# Stepwise edits to a minibinder against a DUF971 domain

The target was a DUF971 domain-containing protein from an Acidobacteriota bacterium.

Target sequence: MTESYDRQAPETLALTGDNHVLQINWDDAHVSRHRLDALRAECPCAHCQGHSPEQSLNLTPAQFAGIQLTDMAVVGRYAYNLVFSDGHNTGIYTLKILYELPNSA

Starting binder sequence: LRVEIQYFDNGSVLIFFIRRDPETGTIQLYARRFPSPESPDADAVGEEDPEMRAAMERAIREVRAYAAAQ

Computed backbone of the complex, before any changes:
């Protein structure tokens, strides 16, 4: 019926693809598969989104080839902080972001 | 081996198991959801992975303490 995020929860969540893909199997049977380089390029933090439309950084997955996670933490009830191997640690990825982002793997 | 726990409004819990490689600094990550705080079971891990079993036991204690405080 819908592919929009409403209140779905992960059933499982893992790093797959030799630690380069975040895979989430959701409780509605939706499957998310996100390459980490794509997640890093799509980081929702203010810096990565550019402080204004005219200052867009135009980040692409190719700029982050081979990037991995060095940590993660739960933020509130519905988000995660993902820490990347380039030291970038400011992104807060909500379940809505992770659910609605198109698969890249 | 570190544990993170995410609590949902419906009472289910998602338990994360995070293992950091000390040589590279990168992590391996696996998480599984349980329908209630009473659902996690250390016996399901088995004796062949004592680090994972200890981590599950820590998670169970933490989840039950959270539930008792509600």
């Amino acid at each position: 019926m819908t592919e929009s995020y409403d209140r779905q929860a992960p059933e499982t969540l893992a790093l797959t693809g030799d630690n380069h893909v975040l895979q989430i199997n959701w409780d509605d049977a939706h499957v998310s598969r996100h390459r980490l380089d794509a997640l890093r390029a799509e980081c929702p933090c203010a810096h990565c989104q550019g402080h204004s439309p005219e200052q867009s950084l135009n980040l692409t997955p190719a700029q982050f080839a081979g990037i991995q996670l060095t940590d993660m933490a739960v933020v509130g009830r519905y988000a995660y902080n993902l820490v990347f191997s380039d030291g970038h640690n400011t992104g807060i990825y909500t379940l809505k972001i992770l659910y609605e982002l198109p698969n890249s793997a | 081996l570190r544990v993170e726990i995410q609590y949902f409004d419906n009472g289910s819990v998602l338990i994360f198991f995070i293992r950091r490689d000390p040589e590279t600094g990168t992590i391996q990550l696996y998480a599984r959801r349980f329908p209630s705080p009473e659902s996690p079971d250390a016996d399901a891990v088995g004796e062949e992975d004592p680090e994972m079993r200890a981590a599950m036991e820590r998670a169970i204690r933490e989840v039950r303490a959270y539930a008792a405080a509600q």

All structures and effects on binding described here were computed predictions, not measurements.

## Step 1: F8V + D9Y + T26Y + I27R

With F8V + D9Y + T26Y + I27R, predicted binding was greatly reduced relative to the starting design, which remained the running best. Binder I27 had rested against target L69, T70 and D71, with backbone hydrogen bonds to L69 and N19; arginine retained contact only with T70. Binder V8 and Y26 made only faint contacts, and Y9 gave up a salt bridge to target R77. Loosening both strands 1 and 3 plausibly caused the loss.

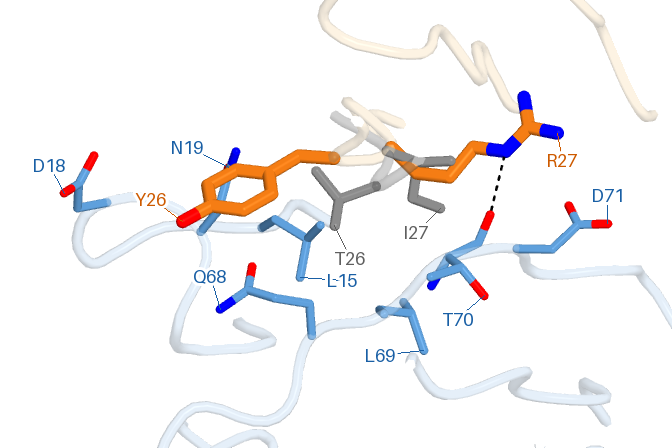
Binder I27R and T26Y near target N19, Q68, L69 and T70, with old side chains gray, new ones orange and target residues blue. Throughout, dashed lines are the polar contacts of just the one model drawn; the text goes by what most predictions agree on, which may be fewer bonds.

## Step 2: D9P + L14M + Q28A + E57R

The D9P + L14M + Q28A + E57R variant was predicted to bind more tightly and became the running best. In strand 2, binder L14 had touched target P10, whereas the longer, flexible methionine also reached T12 and L13. Binder P9 traded the polar bonds of aspartate for packing against target R77 and Y78. Position 28 still only grazed target N19, and position 57 lay outside the interface. Added nonpolar contact may have helped, but no swap was isolated.

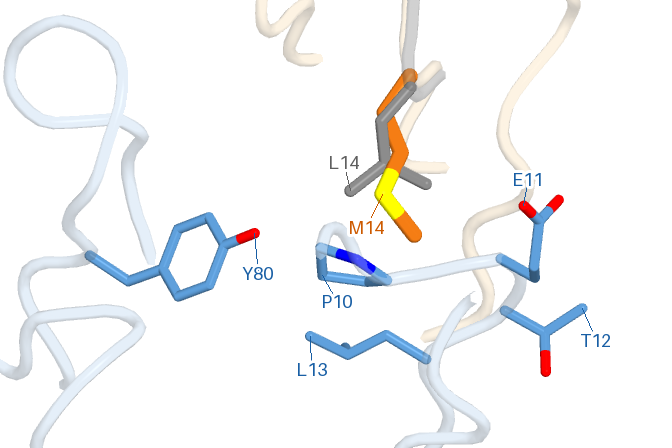
Binder L14M beside target P10, T12 and L13.

## Step 3: Q6W + F8E

Q6W + F8E greatly reduced predicted binding and was discarded. In strand 1, binder Q6 had hydrogen-bonded to target Y80 and the R77 backbone; tryptophan made neither bond and touched only V74. Binder E8 lost the contact that phenylalanine had made with target A9. Binder R2 and E4 also lost hydrogen bonds to the target backbone, suggesting that much of the strand had loosened.

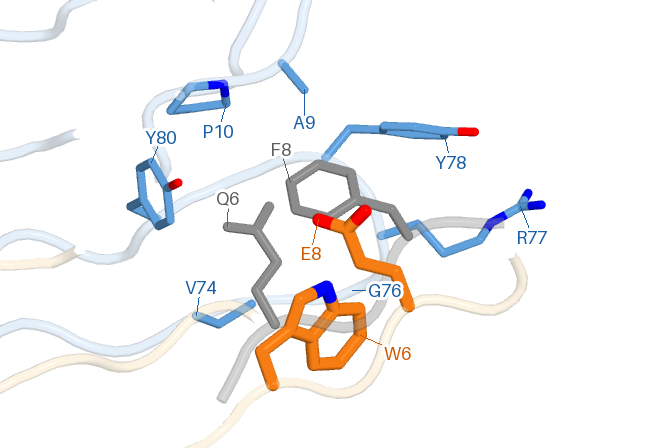
Binder Q6W and F8E near target A9, V74, R77 and Y80.

## Step 4: N10D + T26V

Predicted binding was essentially unchanged by N10D + T26V, and the running best was retained. Binder loop position 10 had no stable target contact with either residue. Valine, similar in shape to threonine, preserved the contact between binder position 26 and target Q68, so the hydroxyl appeared dispensable. Binder I27 regained its backbone hydrogen bond to target N19, lost in step 2, without evident benefit.

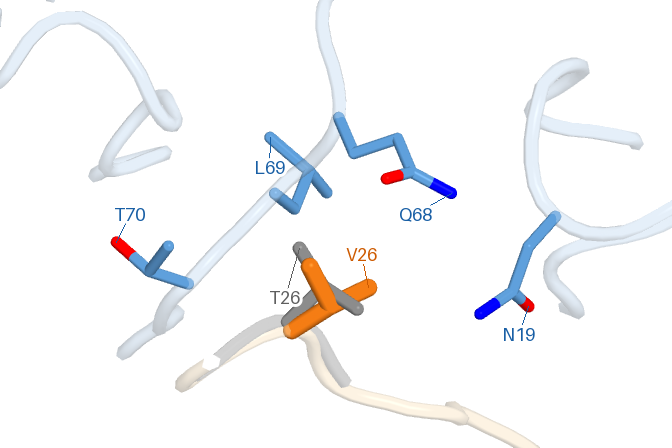
Binder T26V near target N19 and Q68.

## Step 5: I27H + A31L

The I27H + A31L design was predicted to bind far more weakly and was set aside. Binder I27 and A31, both in strand 3, had paired through their backbones with target L69 and L13, respectively. The variant could not be placed reliably on the target, so its contacts were unknown. A polar ring at 27 or extra bulk at 31 might have disturbed the pairing.

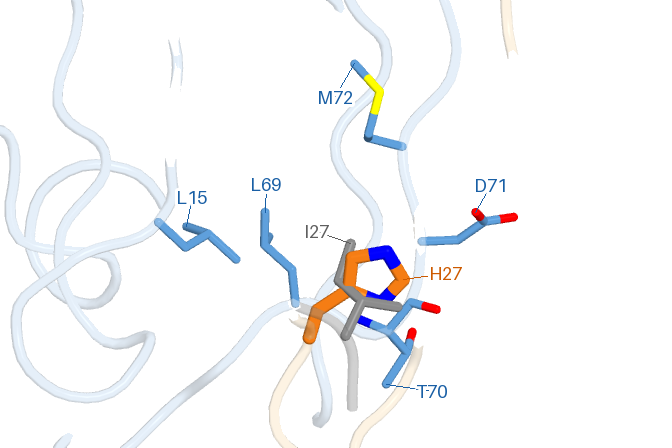
Binder I27H, laid onto the earlier design's pose, near target L69, T70 and D71.

## Step 6: E4Q + Q6F + F16E + A28D

Predicted binding fell sharply with E4Q + Q6F + F16E + A28D, and none of the swaps was kept. Again, no dependable binding arrangement emerged. Binder F16 had covered a hydrophobic patch formed by target L13, M72, V74 and Y80, where a charged glutamate would be costly to bury. Phenylalanine at binder position 6 could not supply the side-chain hydrogen bonds of glutamine. Either was a plausible cause, and the other two swaps could not be judged separately.

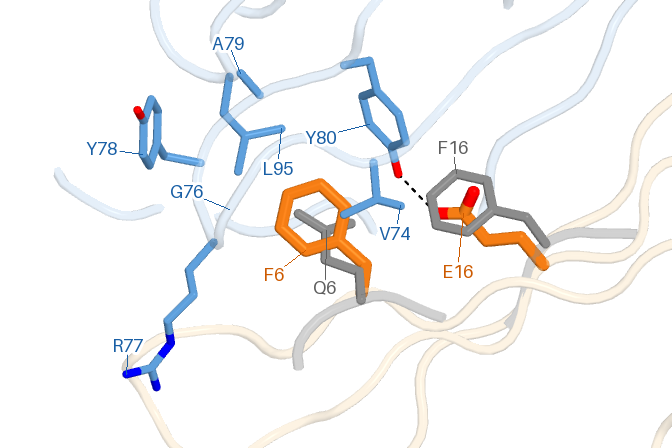
Binder Q6F and F16E with target V74, R77 and Y80.

## Step 7: E23K + A28S + A31G + R32K

E23K + A28S + A31G + R32K left predicted binding about the same and was not adopted. Binder G31 kept the backbone hydrogen bond to target L13, which requires no side chain. Binder position 23 stayed out of contact, S28 brushed target L15 and N19, and K32, like arginine, skimmed target E11 and T12. These side chains appeared to contribute little.

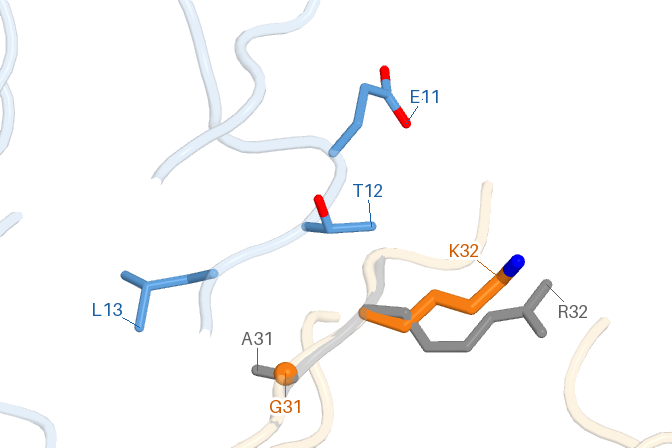
Binder A31G and R32K beside target E11, T12 and L13.

## Step 8: T26Y + L29Y

With T26Y + L29Y, the binder was predicted to bind much more weakly, so the running best stood. Binder Y29 kept the contacts of leucine with target L13, L15 and M72 and also reached L22. Binder Y26 added target S85 to its contact with Q68, while binder F8 lost target A9. These mostly expanded contacts did not explain the outcome, although tyrosine may have been too bulky or polar for the hydrophobic site at position 29.

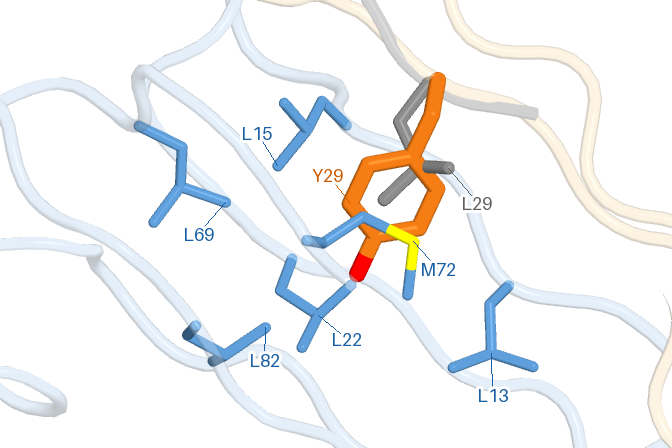
Binder L29Y among target L13, L15, L22 and M72.

## Step 9: R2D + Y7R + P9I + R32P

R2D + Y7R + P9I + R32P caused a large drop in predicted binding and was rejected. Binder R2 had formed a salt bridge with target D71 and a hydrogen bond to the M72 backbone; aspartate, sharing the charge of D71, made neither. Binder R7 lacked the backbone hydrogen bond that Y7 had made to target R77, and I9 no longer reached target Y78. The binder shifted on the target, and its E4 and Q6 lost hydrogen bonds. Proline at binder position 32 may also have strained strand 3.

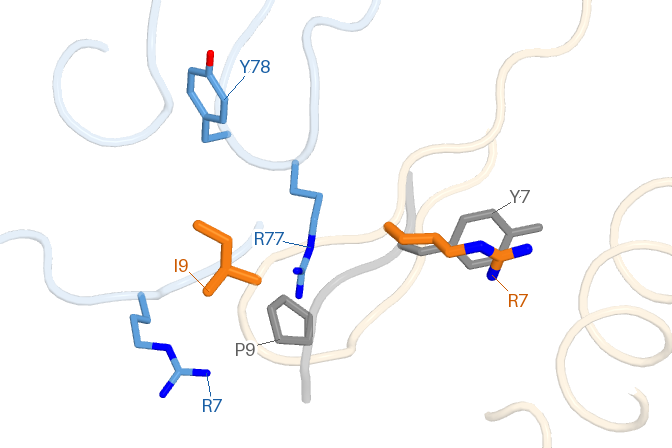
Binder P9I and Y7R near target R7, R77 and Y78, with the old binder laid onto the new pose.

## Step 10: G25T + T26Q

G25T + T26Q made no appreciable difference to predicted binding and was not carried forward. Binder T25, like glycine, lay at the fringe of target L69 and T70, and Q26 maintained the contact with target Q68. As in step 4, the backbone hydrogen bond from binder I27 to target N19 returned. This end of strand 3 seemed to accept modest side-chain changes.

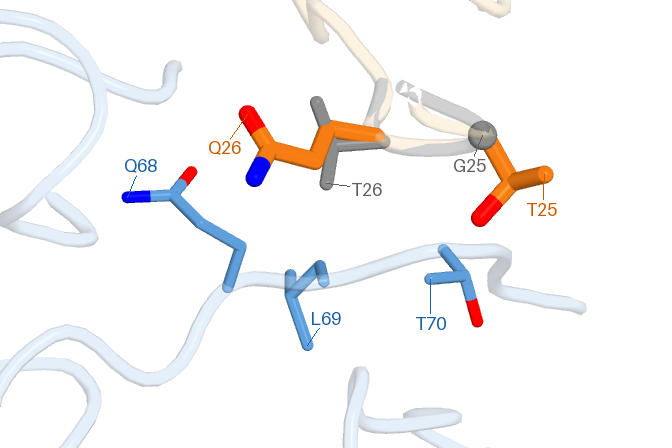
Binder T26Q and G25T beside target Q68, L69 and T70.

## Step 11: Y30M + G46P

Predicted binding was improved by Y30M + G46P, and this variant became the running best. In strand 3, binder Y30 had lightly touched target T12, L13 and A14, while methionine grazed only the latter two. Binder loop position 46 had no stable target contact before or after. The contacts did not account for the gain; proline may have stiffened the loop, but neither swap was tested alone.

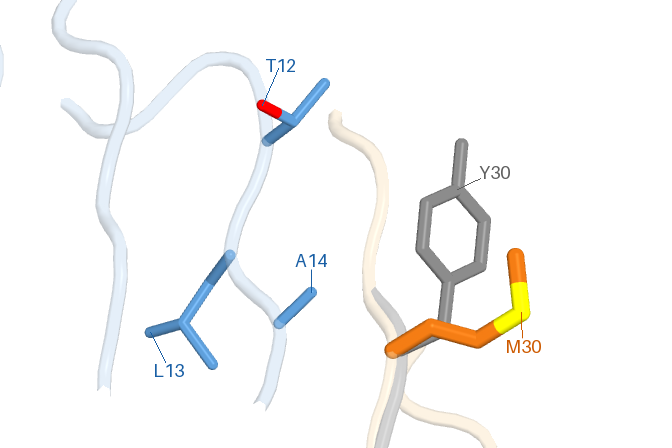
Binder Y30M beside target T12, L13 and A14.

## Step 12: Q6S + F8E + M30A + A31Q

The Q6S + F8E + M30A + A31Q variant was predicted to bind far more weakly and was dropped. Binder S6 and E8 made no stable target contacts, and neighbouring E4 and Y7 lost their hydrogen bonds to target V74 and R77. Binder A30 remained peripheral, while Q31 kept its backbone pairing and gained a hydrogen bond to target Y80. As in step 3, replacing Q6 and F8 together appeared to release strand 1, and gains elsewhere did not compensate.

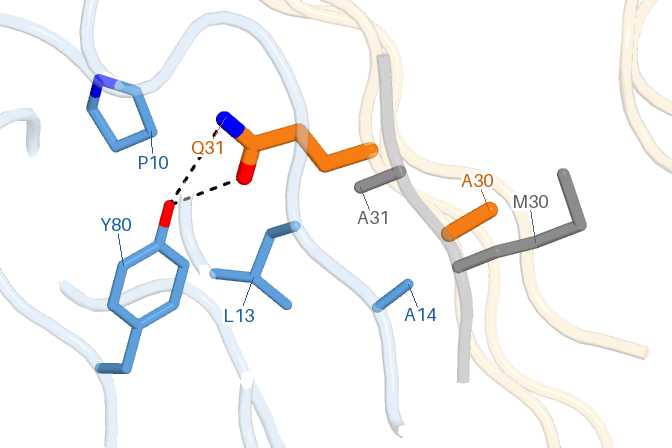
Binder A31Q and M30A near target L13, A14 and Y80.

## Step 13: E4T + Y7E + F8Q + Y66W

E4T + Y7E + F8Q + Y66W strongly reduced predicted binding, leaving the running best in place. Binder T4 touched target V74 but lost the hydrogen bond that glutamate had made to its backbone. Binder E7 lost the backbone bond to target R77, Q8 only brushed target A9, P10 and R77, and helix residue W66 made no stable contact. Binder Q6 left target Y80 and bonded to the G76 and A79 backbones instead, suggesting a less favorable seating of strand 1.

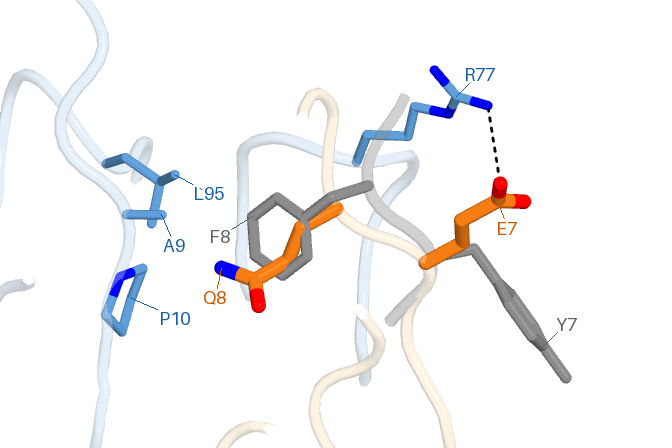
Binder F8Q and Y7E near target A9, P10 and R77.

## Step 14: R32Q + R33V

With R32Q + R33V, predicted binding was reduced, and the swaps were not kept. Binder R33 had formed salt bridges with target E11 and D27, hydrogen-bonded to the P10 backbone and lain against A9, P10 and E11. Valine preserved only the backbone pairing and packing with E11. Because binder Q32 remained as peripheral as arginine had been, losing the long, positive side chain at 33 was the likelier cause.

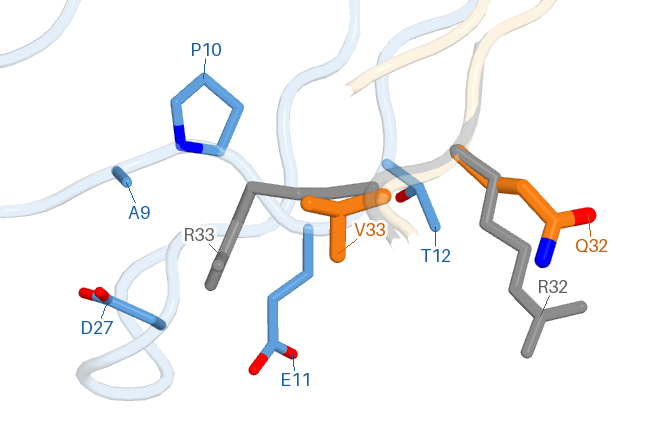
Binder R33V and R32Q near target P10, E11 and D27.

## Step 15: E4D + Y7N + F16Y + A28K

Predicted binding was much weaker with E4D + Y7N + F16Y + A28K, which was discarded. The shorter binder D4 no longer reached target A73 or the V74 backbone, and N7 lost the backbone bond to target R77. Binder Y16 hydrogen-bonded to target Y80 but gave up target L13, while binder Q6 lost Y80, possibly displaced by the new hydroxyl. Binder K28 stayed marginal.

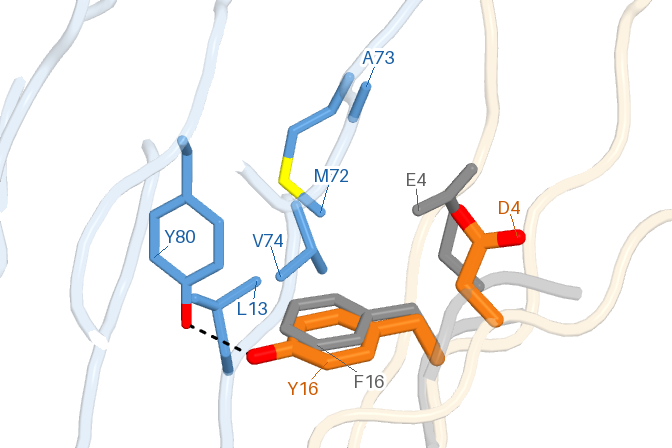
Binder F16Y and E4D near target L13, A73, V74 and Y80.

## Step 16: R2F + P9E + F16Y + I18V

The R2F + P9E + F16Y + I18V design was predicted to bind more weakly and did not replace the running best. Binder F2 lost the bonds to target D71 and M72, the smaller V18 no longer reached M72, and E9 only skimmed target R77 and Y78. Binder Y16 again bonded to target Y80 as binder Q6 lost it, supporting the inference that the two competed for one partner.

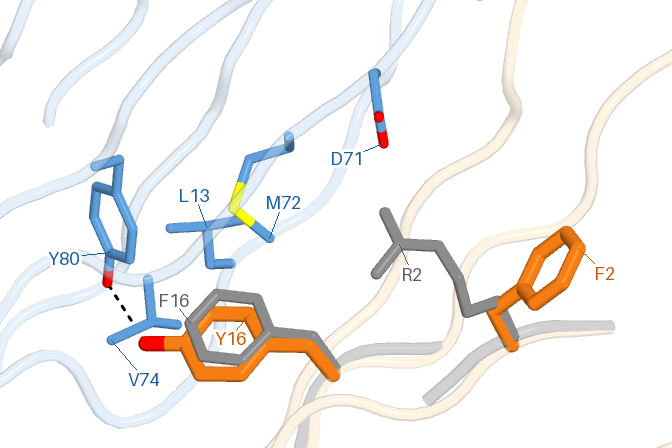
Binder F16Y and R2F near target L13, D71, M72 and Y80.

## Final design and what the predictions favored

The best design came from step 11 and carried D9P + L14M + Q28A + Y30M + G46P + E57R. It was predicted to bind more tightly than the starting design, with a confidently modelled interface.

Final binder sequence: LRVEIQYFPNGSVMIFFIRRDPETGTIALMARRFPSPESPDADAVPEEDPEMRAAMRRAIREVRAYAAAQ

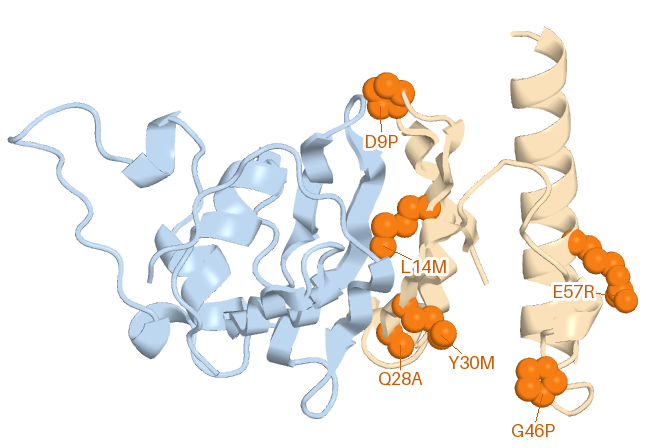
The final complex, with the target pale blue, the binder pale orange and side chains that differ from the start shown as orange spheres.

The predictions favored a binder sheet with a hydrophobic center and polar anchors, although combined swaps left individual contributions uncertain. Strand 3 paired with the target backbone through binder I27, L29, A31 and R33. Nonpolar binder M14, F16, I18 and L29 together covered target P10, L13, L15, M72, V74 and Y80. Aliphatic residues suited binder positions 27 and 29, and a small residue suited 31.

Arginines were favored at binder positions 2 and 33, opposite target D71 and the E11/D27 pair. Long polar side chains at binder positions 4 and 6 reached the target V74 and R77 backbones and Y80, with aromatic Y7 and F8 and the compact P9 continuing that edge.

Binder positions 10, 23, 25, 26, 28 and 32 tolerated modest swaps. The predictions disfavored designs that reversed or removed the anchoring charges, shortened position 4, replaced Q6, Y7 or F8, put polar groups at 16, 27 or 29, or added bulk at 26 or 31.